How single substitutions change a minibinder's predicted fit to a Pseudomonas protein

The target is a DUF2513 domain-containing protein from Pseudomonas, and the binder is a 66-residue minibinder.

Target sequence: MLREKHVAKKLIELLIANDEFGSGIDKEKIRTLFVKNIEAAGGVVPLFSGNIVDYHIHLLETAGYVRVTINPNNRGFDRICATWSGHDYVGQ

Starting binder sequence: HLSEEEKDKIVIAALAIKLTAVAILNQLRQAQENGEVEDEEEAEEIMEIAEEIIEKSQEIIDIVEA

A model of the two together, with the target as the first chain:
């Protein structure tokens, strides 16, 4: 699976915009927001959109742009929080 | 004359098209590696179309963001 810069940027933007209290949001919510953002633009949701999101969250984590708190009972509830560098990456 | 909001929508729609074409390409590559392709010529033709879609959708993104 290839890294897509526009996916990575969009995910952090959605994360920051929807993290009301700064404690992060769960991975399943980010997946839903990504799909809704595509649908709102009149786009067609890509095949394997969940895998695409998961892959880019992993890349963002390895780059230090997000912090992931693992939910051992359900990985869809892993909590994703933007770091200081993550905010800089999208020009905040 | 496009607003920043209109530009963002075009980029996201083009990105979604690109991602679908990438998924098709990856599925066909995986099927070829697994020996699951019945018609190799048809698979290669579909992969060429997917690659063209990837290129064109990226061109749209580049134009809008220029």
């Amino acid at each position: 699976m290839l890294r897509e810069k526009h996916v990575a940027k969009k995910l952090i933007e959605l994360l920051i915009a929807n993290d009301e209290f700064g404690s992060g949001i769960d991975k399943e919510k980010i997946r839903t927001l990504f799909v809704k953002n595509i649908e709102a633009a009149g786009g067609v949701v890509p095949l394997f959109s969940g895998n695409i999101v998961d892959y880019h969250i992993h890349l963002l984590e390895t780059a230090g742009y997000v912090r992931v708190t693992i939910n051992p009972n359900n990985r869809g509830f892993d909590r994703i929080c933007a770091t200081w560098s993550g905010h800089d990456y999208v020009g905040q | 004359h496009l607003s920043e909001e209109e530009k963002d929508k075009i980029v996201i729609a083009a990105l979604a098209i690109k991602l679908t074409a990438v998924a098709i390409l990856n599925q066909l590559r995986q099927a070829q590696e697994n020996g699951e392709v019945e018609d190799e010529e048809e698979a290669e033709e579909i992969m060429e179309i997917a690659e063209e879609i990837i290129e064109k959708s990226q061109e749209i993104i580049d134009i809008v963001e220029a």

Every structure and every binding effect described here is the output of a model, not the result of an experiment.

What happens when the binder's Ala13, on its first helix, is replaced in the substitution Ala13 to Phe? The small alanine makes only slight contact with the target's Ala41 and Gly43. The predicted effect is positive, and Phe13 enters the working design. The new ring rests against the target's Gly42 and Gly43, probably because a large nonpolar side chain covers surface that alanine is too short to reach. The binder's Asp8 also now sits near the target's Glu13, a pairing of like charges that offers no obvious benefit.

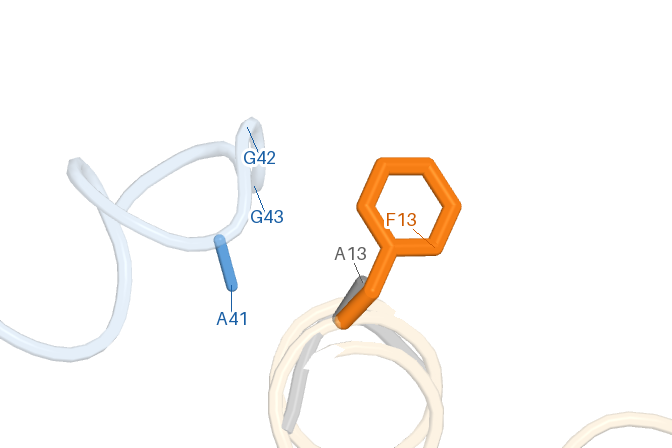
Close-up of Ala13 to Phe, with the old side chain in gray, the new one in orange and the target's Ala41, Gly42 and Gly43 in blue. Throughout, dashed lines are the polar contacts of just the one model drawn; the description keeps to bonds found in a majority of the models.

Does that position need an aromatic ring, or would a flexible nonpolar chain do as well? The next variant makes the substitution Phe13 to Met, replacing a ring that lies against the target's Gly42 and Gly43. It underperforms the working design in silico, so Phe13 stays. Met13 touches Ala41, Gly42 and Gly43 only lightly, even though the like-charge approach of Asp8 to Glu13 disappears. A likely reason is that the slim, flexible methionine covers this patch less fully than the ring does.

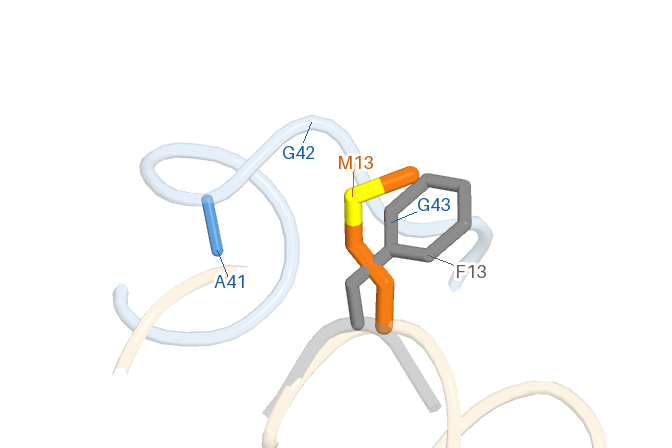
Close-up of Phe13 to Met, with the target's Ala41, Gly42 and Gly43.

How much does the negative charge on the binder's Asp8 matter? On the first helix, Asp8 forms a salt bridge with the target's Lys10 while also lying near the like-charged Glu13. The substitution Asp8 to Asn keeps the side chain's size but removes its charge. The variant is expected to be a weaker binder, and Asp8 is kept. Asn8 holds no steady contact with the target, which suggests that the attraction to Lys10 is worth more than any relief from Glu13.

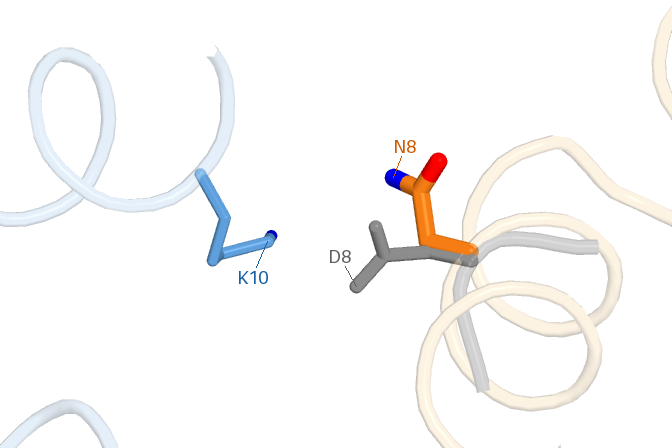
Close-up of Asp8 to Asn, with the target's Lys10.

Can the binder's Gln27 be shortened without cost? Near the far end of the first helix, Gln27 lies against the target's Phe48. The substitution Gln27 to Asn keeps the amide group but brings it closer to the helix. This is predicted to destabilize the complex, and Gln27 remains. Asn27 only grazes Phe48, so the probable cause is reach: the shorter chain covers less of the aromatic ring.

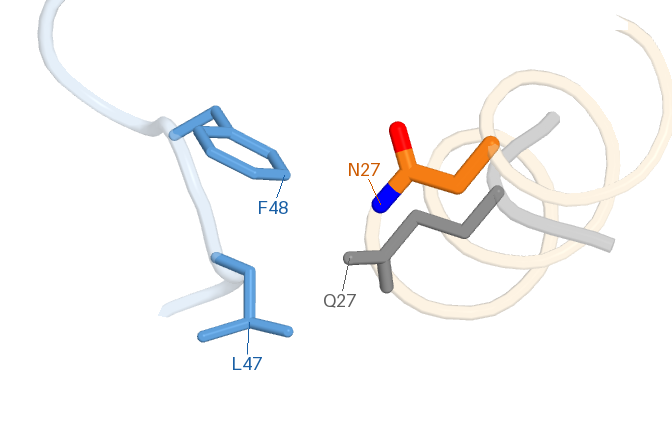
Close-up of Gln27 to Asn, with the target's Leu47 and Phe48.

What can a long, charged side chain do at a position that makes no steady contact? The binder's Val22, on the first helix, is such a position, and the substitution is Val22 to Arg. The variant outperforms the working design in silico, so Arg22 is carried forward. Arg22 now lies along the target's Leu2. The gain plausibly comes from its length, since the nonpolar part of an arginine chain can cover a leucine that valine doesn't reach.

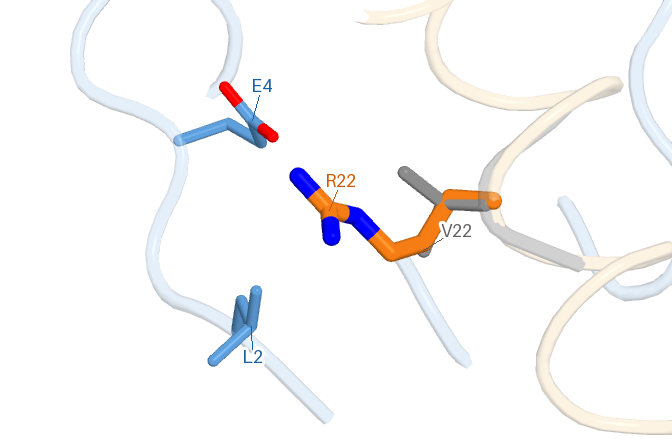
Close-up of Val22 to Arg, with the target's Leu2 and Glu4.

Is the binder's Lys9 dispensable? This first-helix residue rests its long chain against the target's Ala41. The substitution Lys9 to Ser leaves a short polar side chain in its place. The change is expected to hurt, and Lys9 is retained. Ser9 has only a faint contact with Ala41, which fits a simple loss of covering length.

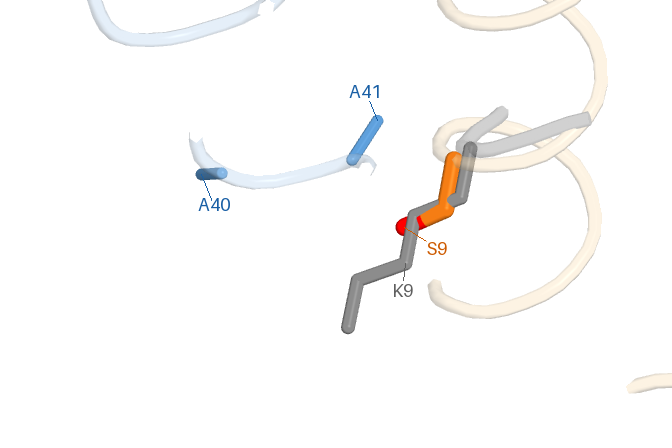
Close-up of Lys9 to Ser, with the target's Ala40 and Ala41.

Can one nonpolar side chain stand in for another at the binder's Leu19? Leu19, midway along the first helix, touches the target's Glu4, Val7, Pro46 and Ile52. The substitution Leu19 to Met preserves the nonpolar character but changes the shape. The predicted effect is strongly negative, and Leu19 stays. Met19 still meets Val7, Pro46 and Ile52, and it gains Phe34 while losing Glu4. These contacts don't explain so large a drop; a poorer fit of the unbranched chain is possible, but the model doesn't show it directly.

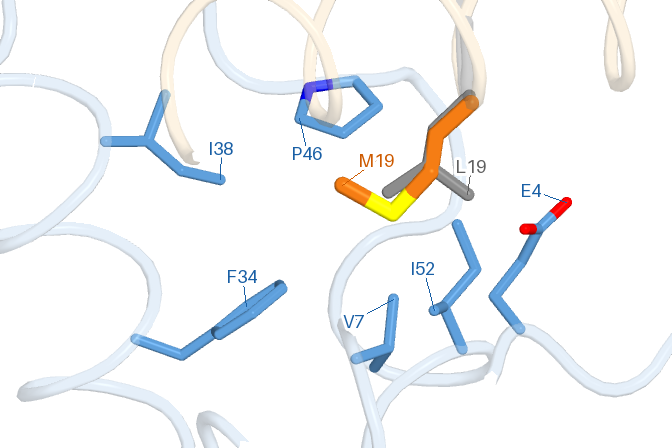
Close-up of Leu19 to Met, with the target's Glu4, Val7, Phe34, Ile38, Pro46 and Ile52.

Would a large aromatic side chain find room at the binder's Ala16? This small first-helix residue sits against the target's Ile38. The substitution is Ala16 to Tyr. The variant is predicted to destabilize the complex severely, so Ala16 is kept. The model can't place the altered binder reliably, and no new contacts can be trusted. Size is the likely problem, as tyrosine is far bulkier than the alanine that fits against Ile38.

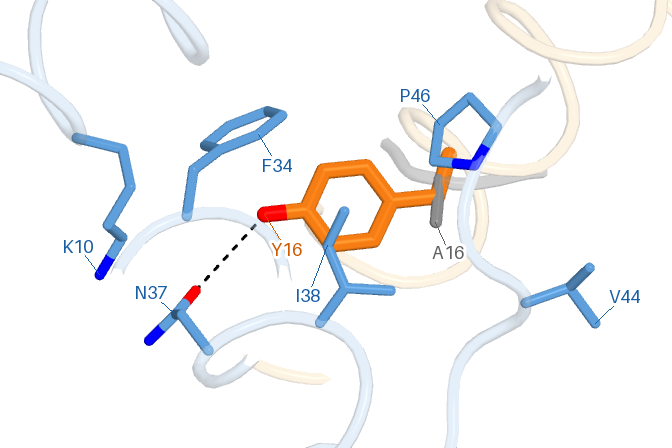
Close-up of Ala16 to Tyr, with the target's Lys10, Phe34, Asn37, Ile38, Val44 and Pro46.

Does the binder's Ile12 leave space for a ring? On the first helix, Ile12 touches the target's Lys10, Ile38 and Ala41. The substitution Ile12 to Tyr adds both bulk and a hydroxyl group. It is expected to be a much weaker binder, and Ile12 remains for now. The predicted placement is too uncertain to read contacts from. The added size may be what the site can't absorb.

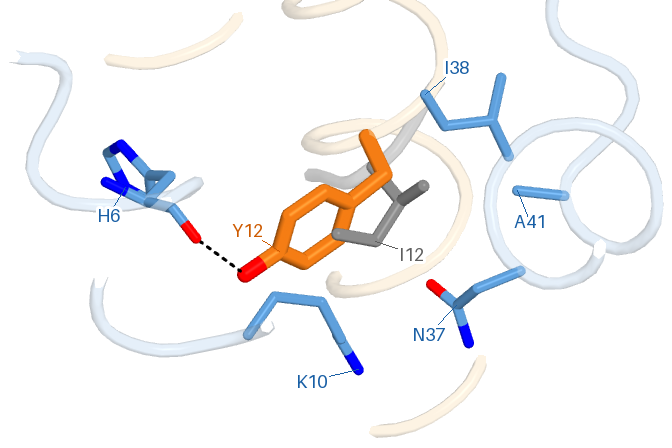
Close-up of Ile12 to Tyr, with the target's His6, Lys10, Asn37, Ile38 and Ala41.

What if the binder's position 13 carries a charge instead of a ring? Phe13 lies against the target's Gly42 and Gly43, and the substitution is Phe13 to Glu. This variant falls far below the working design in silico, so Phe13 holds its place. Its binding arrangement is not predicted with confidence, leaving no dependable contacts to describe. A charged group is probably a poor replacement for a nonpolar ring here.

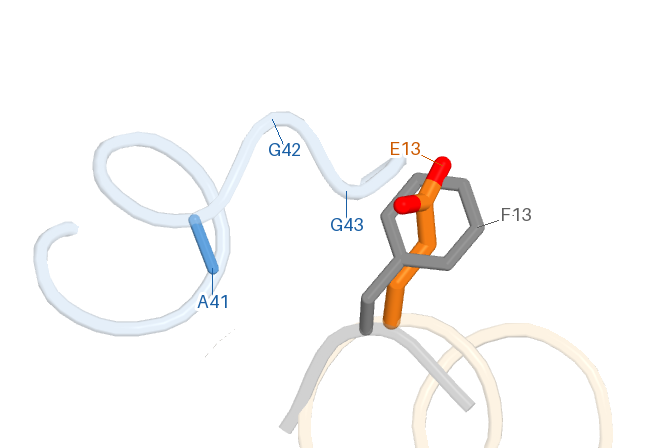
Close-up of Phe13 to Glu, with the target's Ala41, Gly42 and Gly43.

Can the binder's Thr20 do more than touch its neighbor? From the first helix, Thr20 contacts the target's Pro46. The substitution Thr20 to Gln offers a longer chain that ends in an amide. It is predicted to stabilize the complex, and Gln20 joins the working design. Gln20 keeps Pro46, adds Leu47 and forms a hydrogen bond with the backbone of Leu47. The extra reach and that polar link together offer a reasonable explanation.

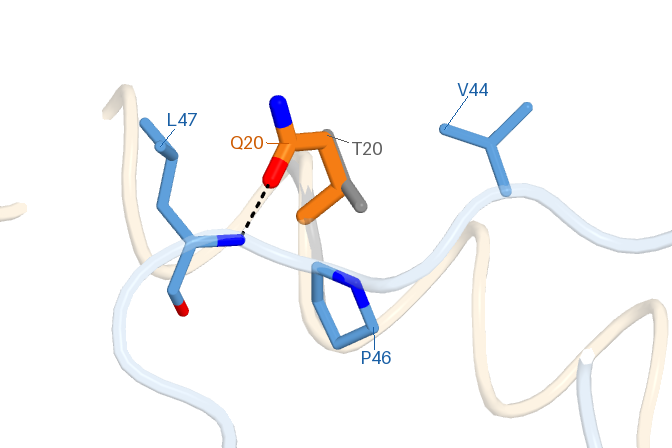
Close-up of Thr20 to Gln, with the target's Val44, Pro46 and Leu47.

Is there a nonaromatic side chain that can match the binder's Phe13? The substitution Phe13 to Ile replaces the ring over the target's Gly42 and Gly43 with a compact, branched chain. The predicted effect is essentially neutral, and Phe13 is retained. Ile13 touches Ala41 and Gly42, while the binder's Ile12 gains contact with the target's Asn37. These altered contacts may balance the loss of Gly43, so an aromatic ring doesn't appear to be strictly required.

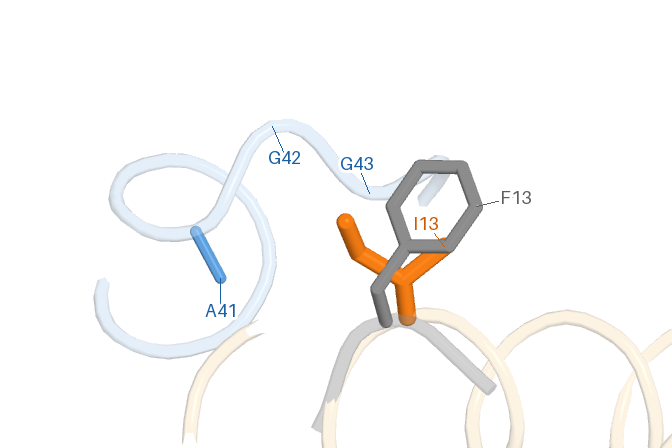
Close-up of Phe13 to Ile, with the target's Ala41, Gly42 and Gly43.

Could a smaller side chain with a hydroxyl suit the binder's position 12? Ile12 lies against the target's Lys10, Ile38 and Ala41, and the substitution is Ile12 to Thr. The variant is expected to be a stronger binder, so Thr12 is carried forward. Thr12 keeps Ile38 and Ala41, adds Asn37 and makes a hydrogen bond with Lys10. The likely advantage is a polar link gained without the bulk of a ring.

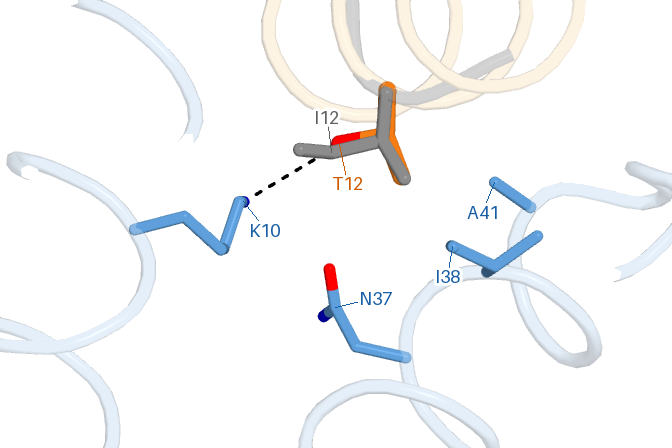
Close-up of Ile12 to Thr, with the target's Lys10, Asn37, Ile38 and Ala41.

Would a longer, negatively charged residue improve on the binder's Ala23? Ala23 sits on the first helix against the target's Phe48. The substitution Ala23 to Glu is predicted to weaken binding, and Ala23 stays. Glu23 still touches Phe48, so the contact list alone doesn't account for the result. One plausible cost is placing a charge beside a nonpolar aromatic ring.

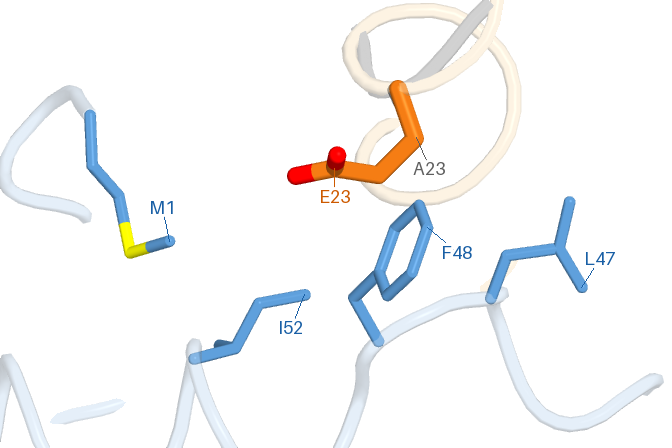
Close-up of Ala23 to Glu, with the target's Met1, Leu47, Phe48 and Ile52.

If tyrosine is too large for the binder's position 16, is leucine small enough? Ala16 still rests against the target's Ile38, and the substitution is Ala16 to Leu. The predicted effect is again strongly negative, so the alanine is kept. No reliable placement emerges for this variant either. Since both the aromatic and the aliphatic replacement fail badly in the model, tight space is the simplest inference.

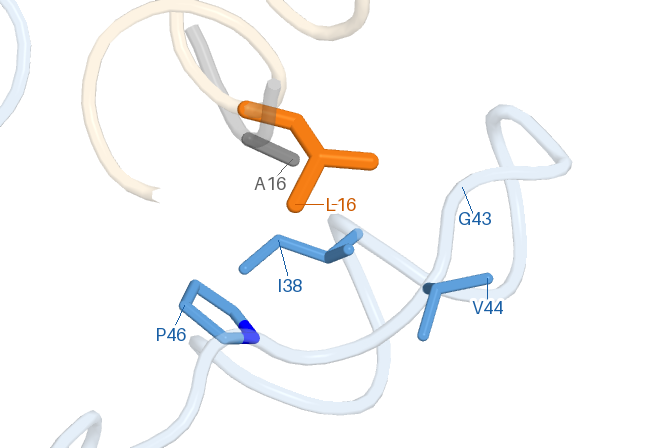
Close-up of Ala16 to Leu, with the target's Ile38, Gly43, Val44 and Pro46.

Does a charge matter on the binder's second helix at Gln58? Gln58 has only a marginal contact with the target's His6. The substitution Gln58 to Glu changes a neutral amide into a negative group of similar size. The variant is predicted to perform about as well as the working design, which keeps Gln58. Glu58 has no steady contact with the target, and losing so slight a touch seems to cost little.

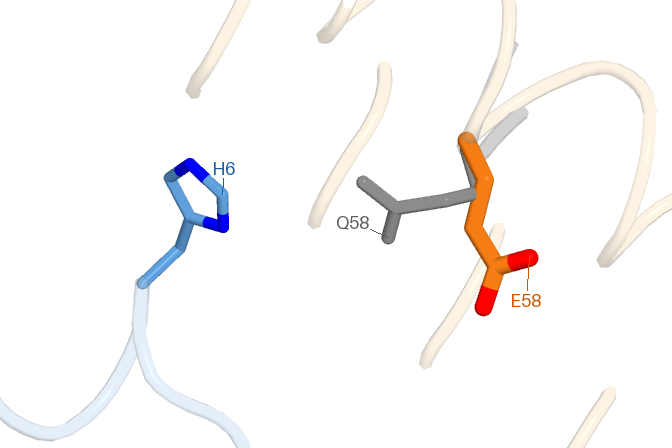
Close-up of Gln58 to Glu, with the target's His6.

What about a position that doesn't meet the target at all? The binder's Ile17, on the first helix, has no steady target contact, and the substitution is Ile17 to Glu. The computed result is practically unchanged, and Ile17 is retained. Glu17 makes no steady contact either, which fits the lack of a clear effect.

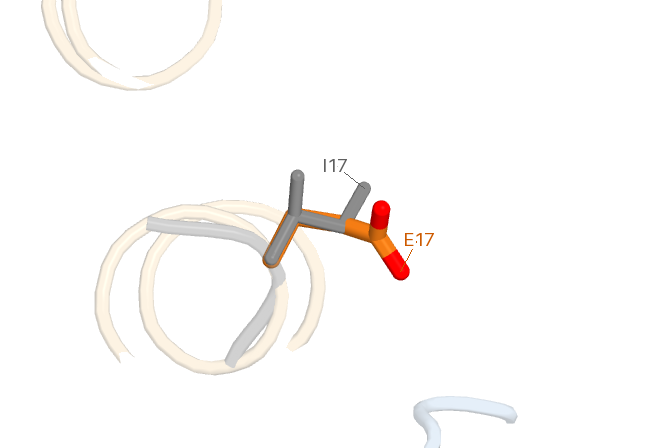
Close-up of Ile17 to Glu, with no target residue near enough to be drawn.

Will more contact at the binder's Leu15 mean better predicted binding? Leu15, on the first helix, touches the target's His6 and Val7. The substitution Leu15 to Tyr introduces a larger, aromatic side chain. It is expected to hurt, and Leu15 remains. Tyr15 keeps both contacts and adds Phe34 and Ile38, but the hydrogen bond between the binder's Thr12 and the target's Lys10 is lost. That loss may contribute, perhaps because the bulkier ring disturbs its surroundings.

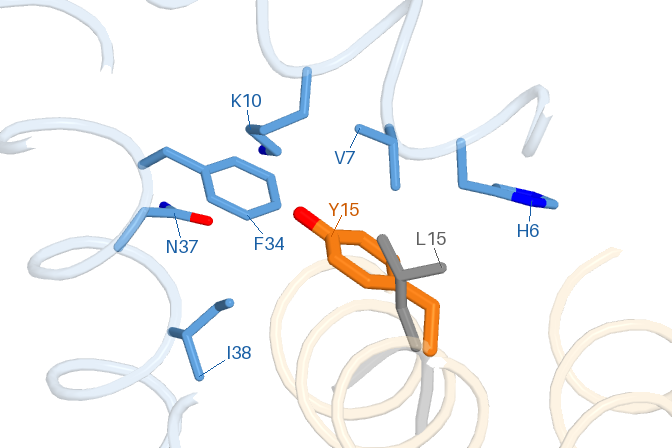
Close-up of Leu15 to Tyr, with the target's His6, Val7, Lys10, Phe34, Asn37 and Ile38.

How much of the binder's Leu19 is needed? Its side chain contacts the target's Glu4, Val7, Pro46 and Ile52, and the substitution Leu19 to Ala removes most of it. The variant is predicted to destabilize the complex greatly, and Leu19 is kept. The model gives no trustworthy placement from which to list new contacts. Losing nonpolar bulk among Val7, Pro46 and Ile52 is a likely cause.

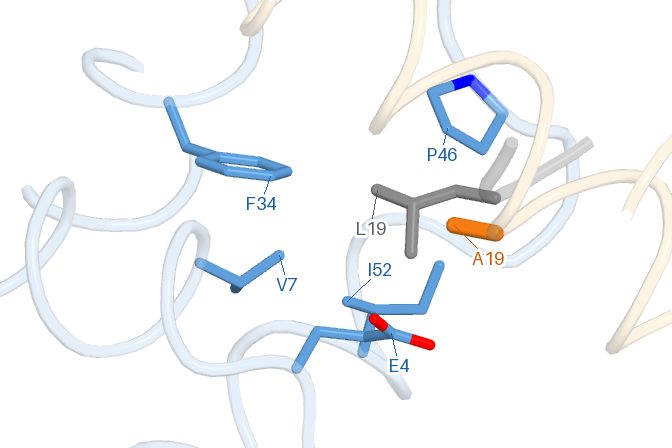
Close-up of Leu19 to Ala, with the target's Glu4, Val7, Phe34, Pro46 and Ile52.

The best design overall carries Phe13, Arg22, Gln20 and Thr12 together, and it is predicted to be a far stronger binder than the starting sequence.

Final binder sequence: HLSEEEKDKIVTFALAIKLQARAILNQLRQAQENGEVEDEEEAEEIMEIAEEIIEKSQEIIDIVEA

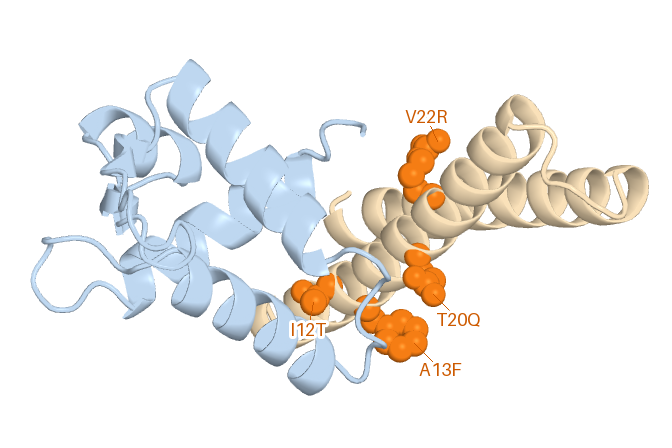
The whole final complex, with the target in pale blue, the binder in pale orange and the side chains that differ from the start shown as orange spheres.

The predictions favor a binder whose first helix carries most of the interface. At its center, position 19 wants leucine against the target's Val7, Pro46 and Ile52; both methionine and alanine fare far worse. Position 16 wants to stay small beside Ile38, so larger side chains are best avoided there. Position 15 favors leucine over tyrosine, a reminder that more contacts don't guarantee a better prediction.

Around Lys10, the predictions favor an aspartate at position 8 for its salt bridge and a threonine at position 12 for its hydrogen bond, with tyrosine a poor choice at 12. Over Gly42 and Gly43, position 13 wants nonpolar bulk: phenylalanine and isoleucine are about equal, methionine and alanine are weaker, and glutamate is to be avoided. Lysine at position 9 is preferred to serine beside Ala41.

Farther along the helix, reach pays at chosen points: arginine at 22 for Leu2, glutamine at 20 for Pro46 and Leu47, and glutamine rather than asparagine at 27 for Phe48. Length isn't a general rule, though, since glutamate at 23 is disfavored next to that same Phe48. Positions 17 and 58 tolerate the glutamate substitutions tried, so they offer little leverage on the predicted interface.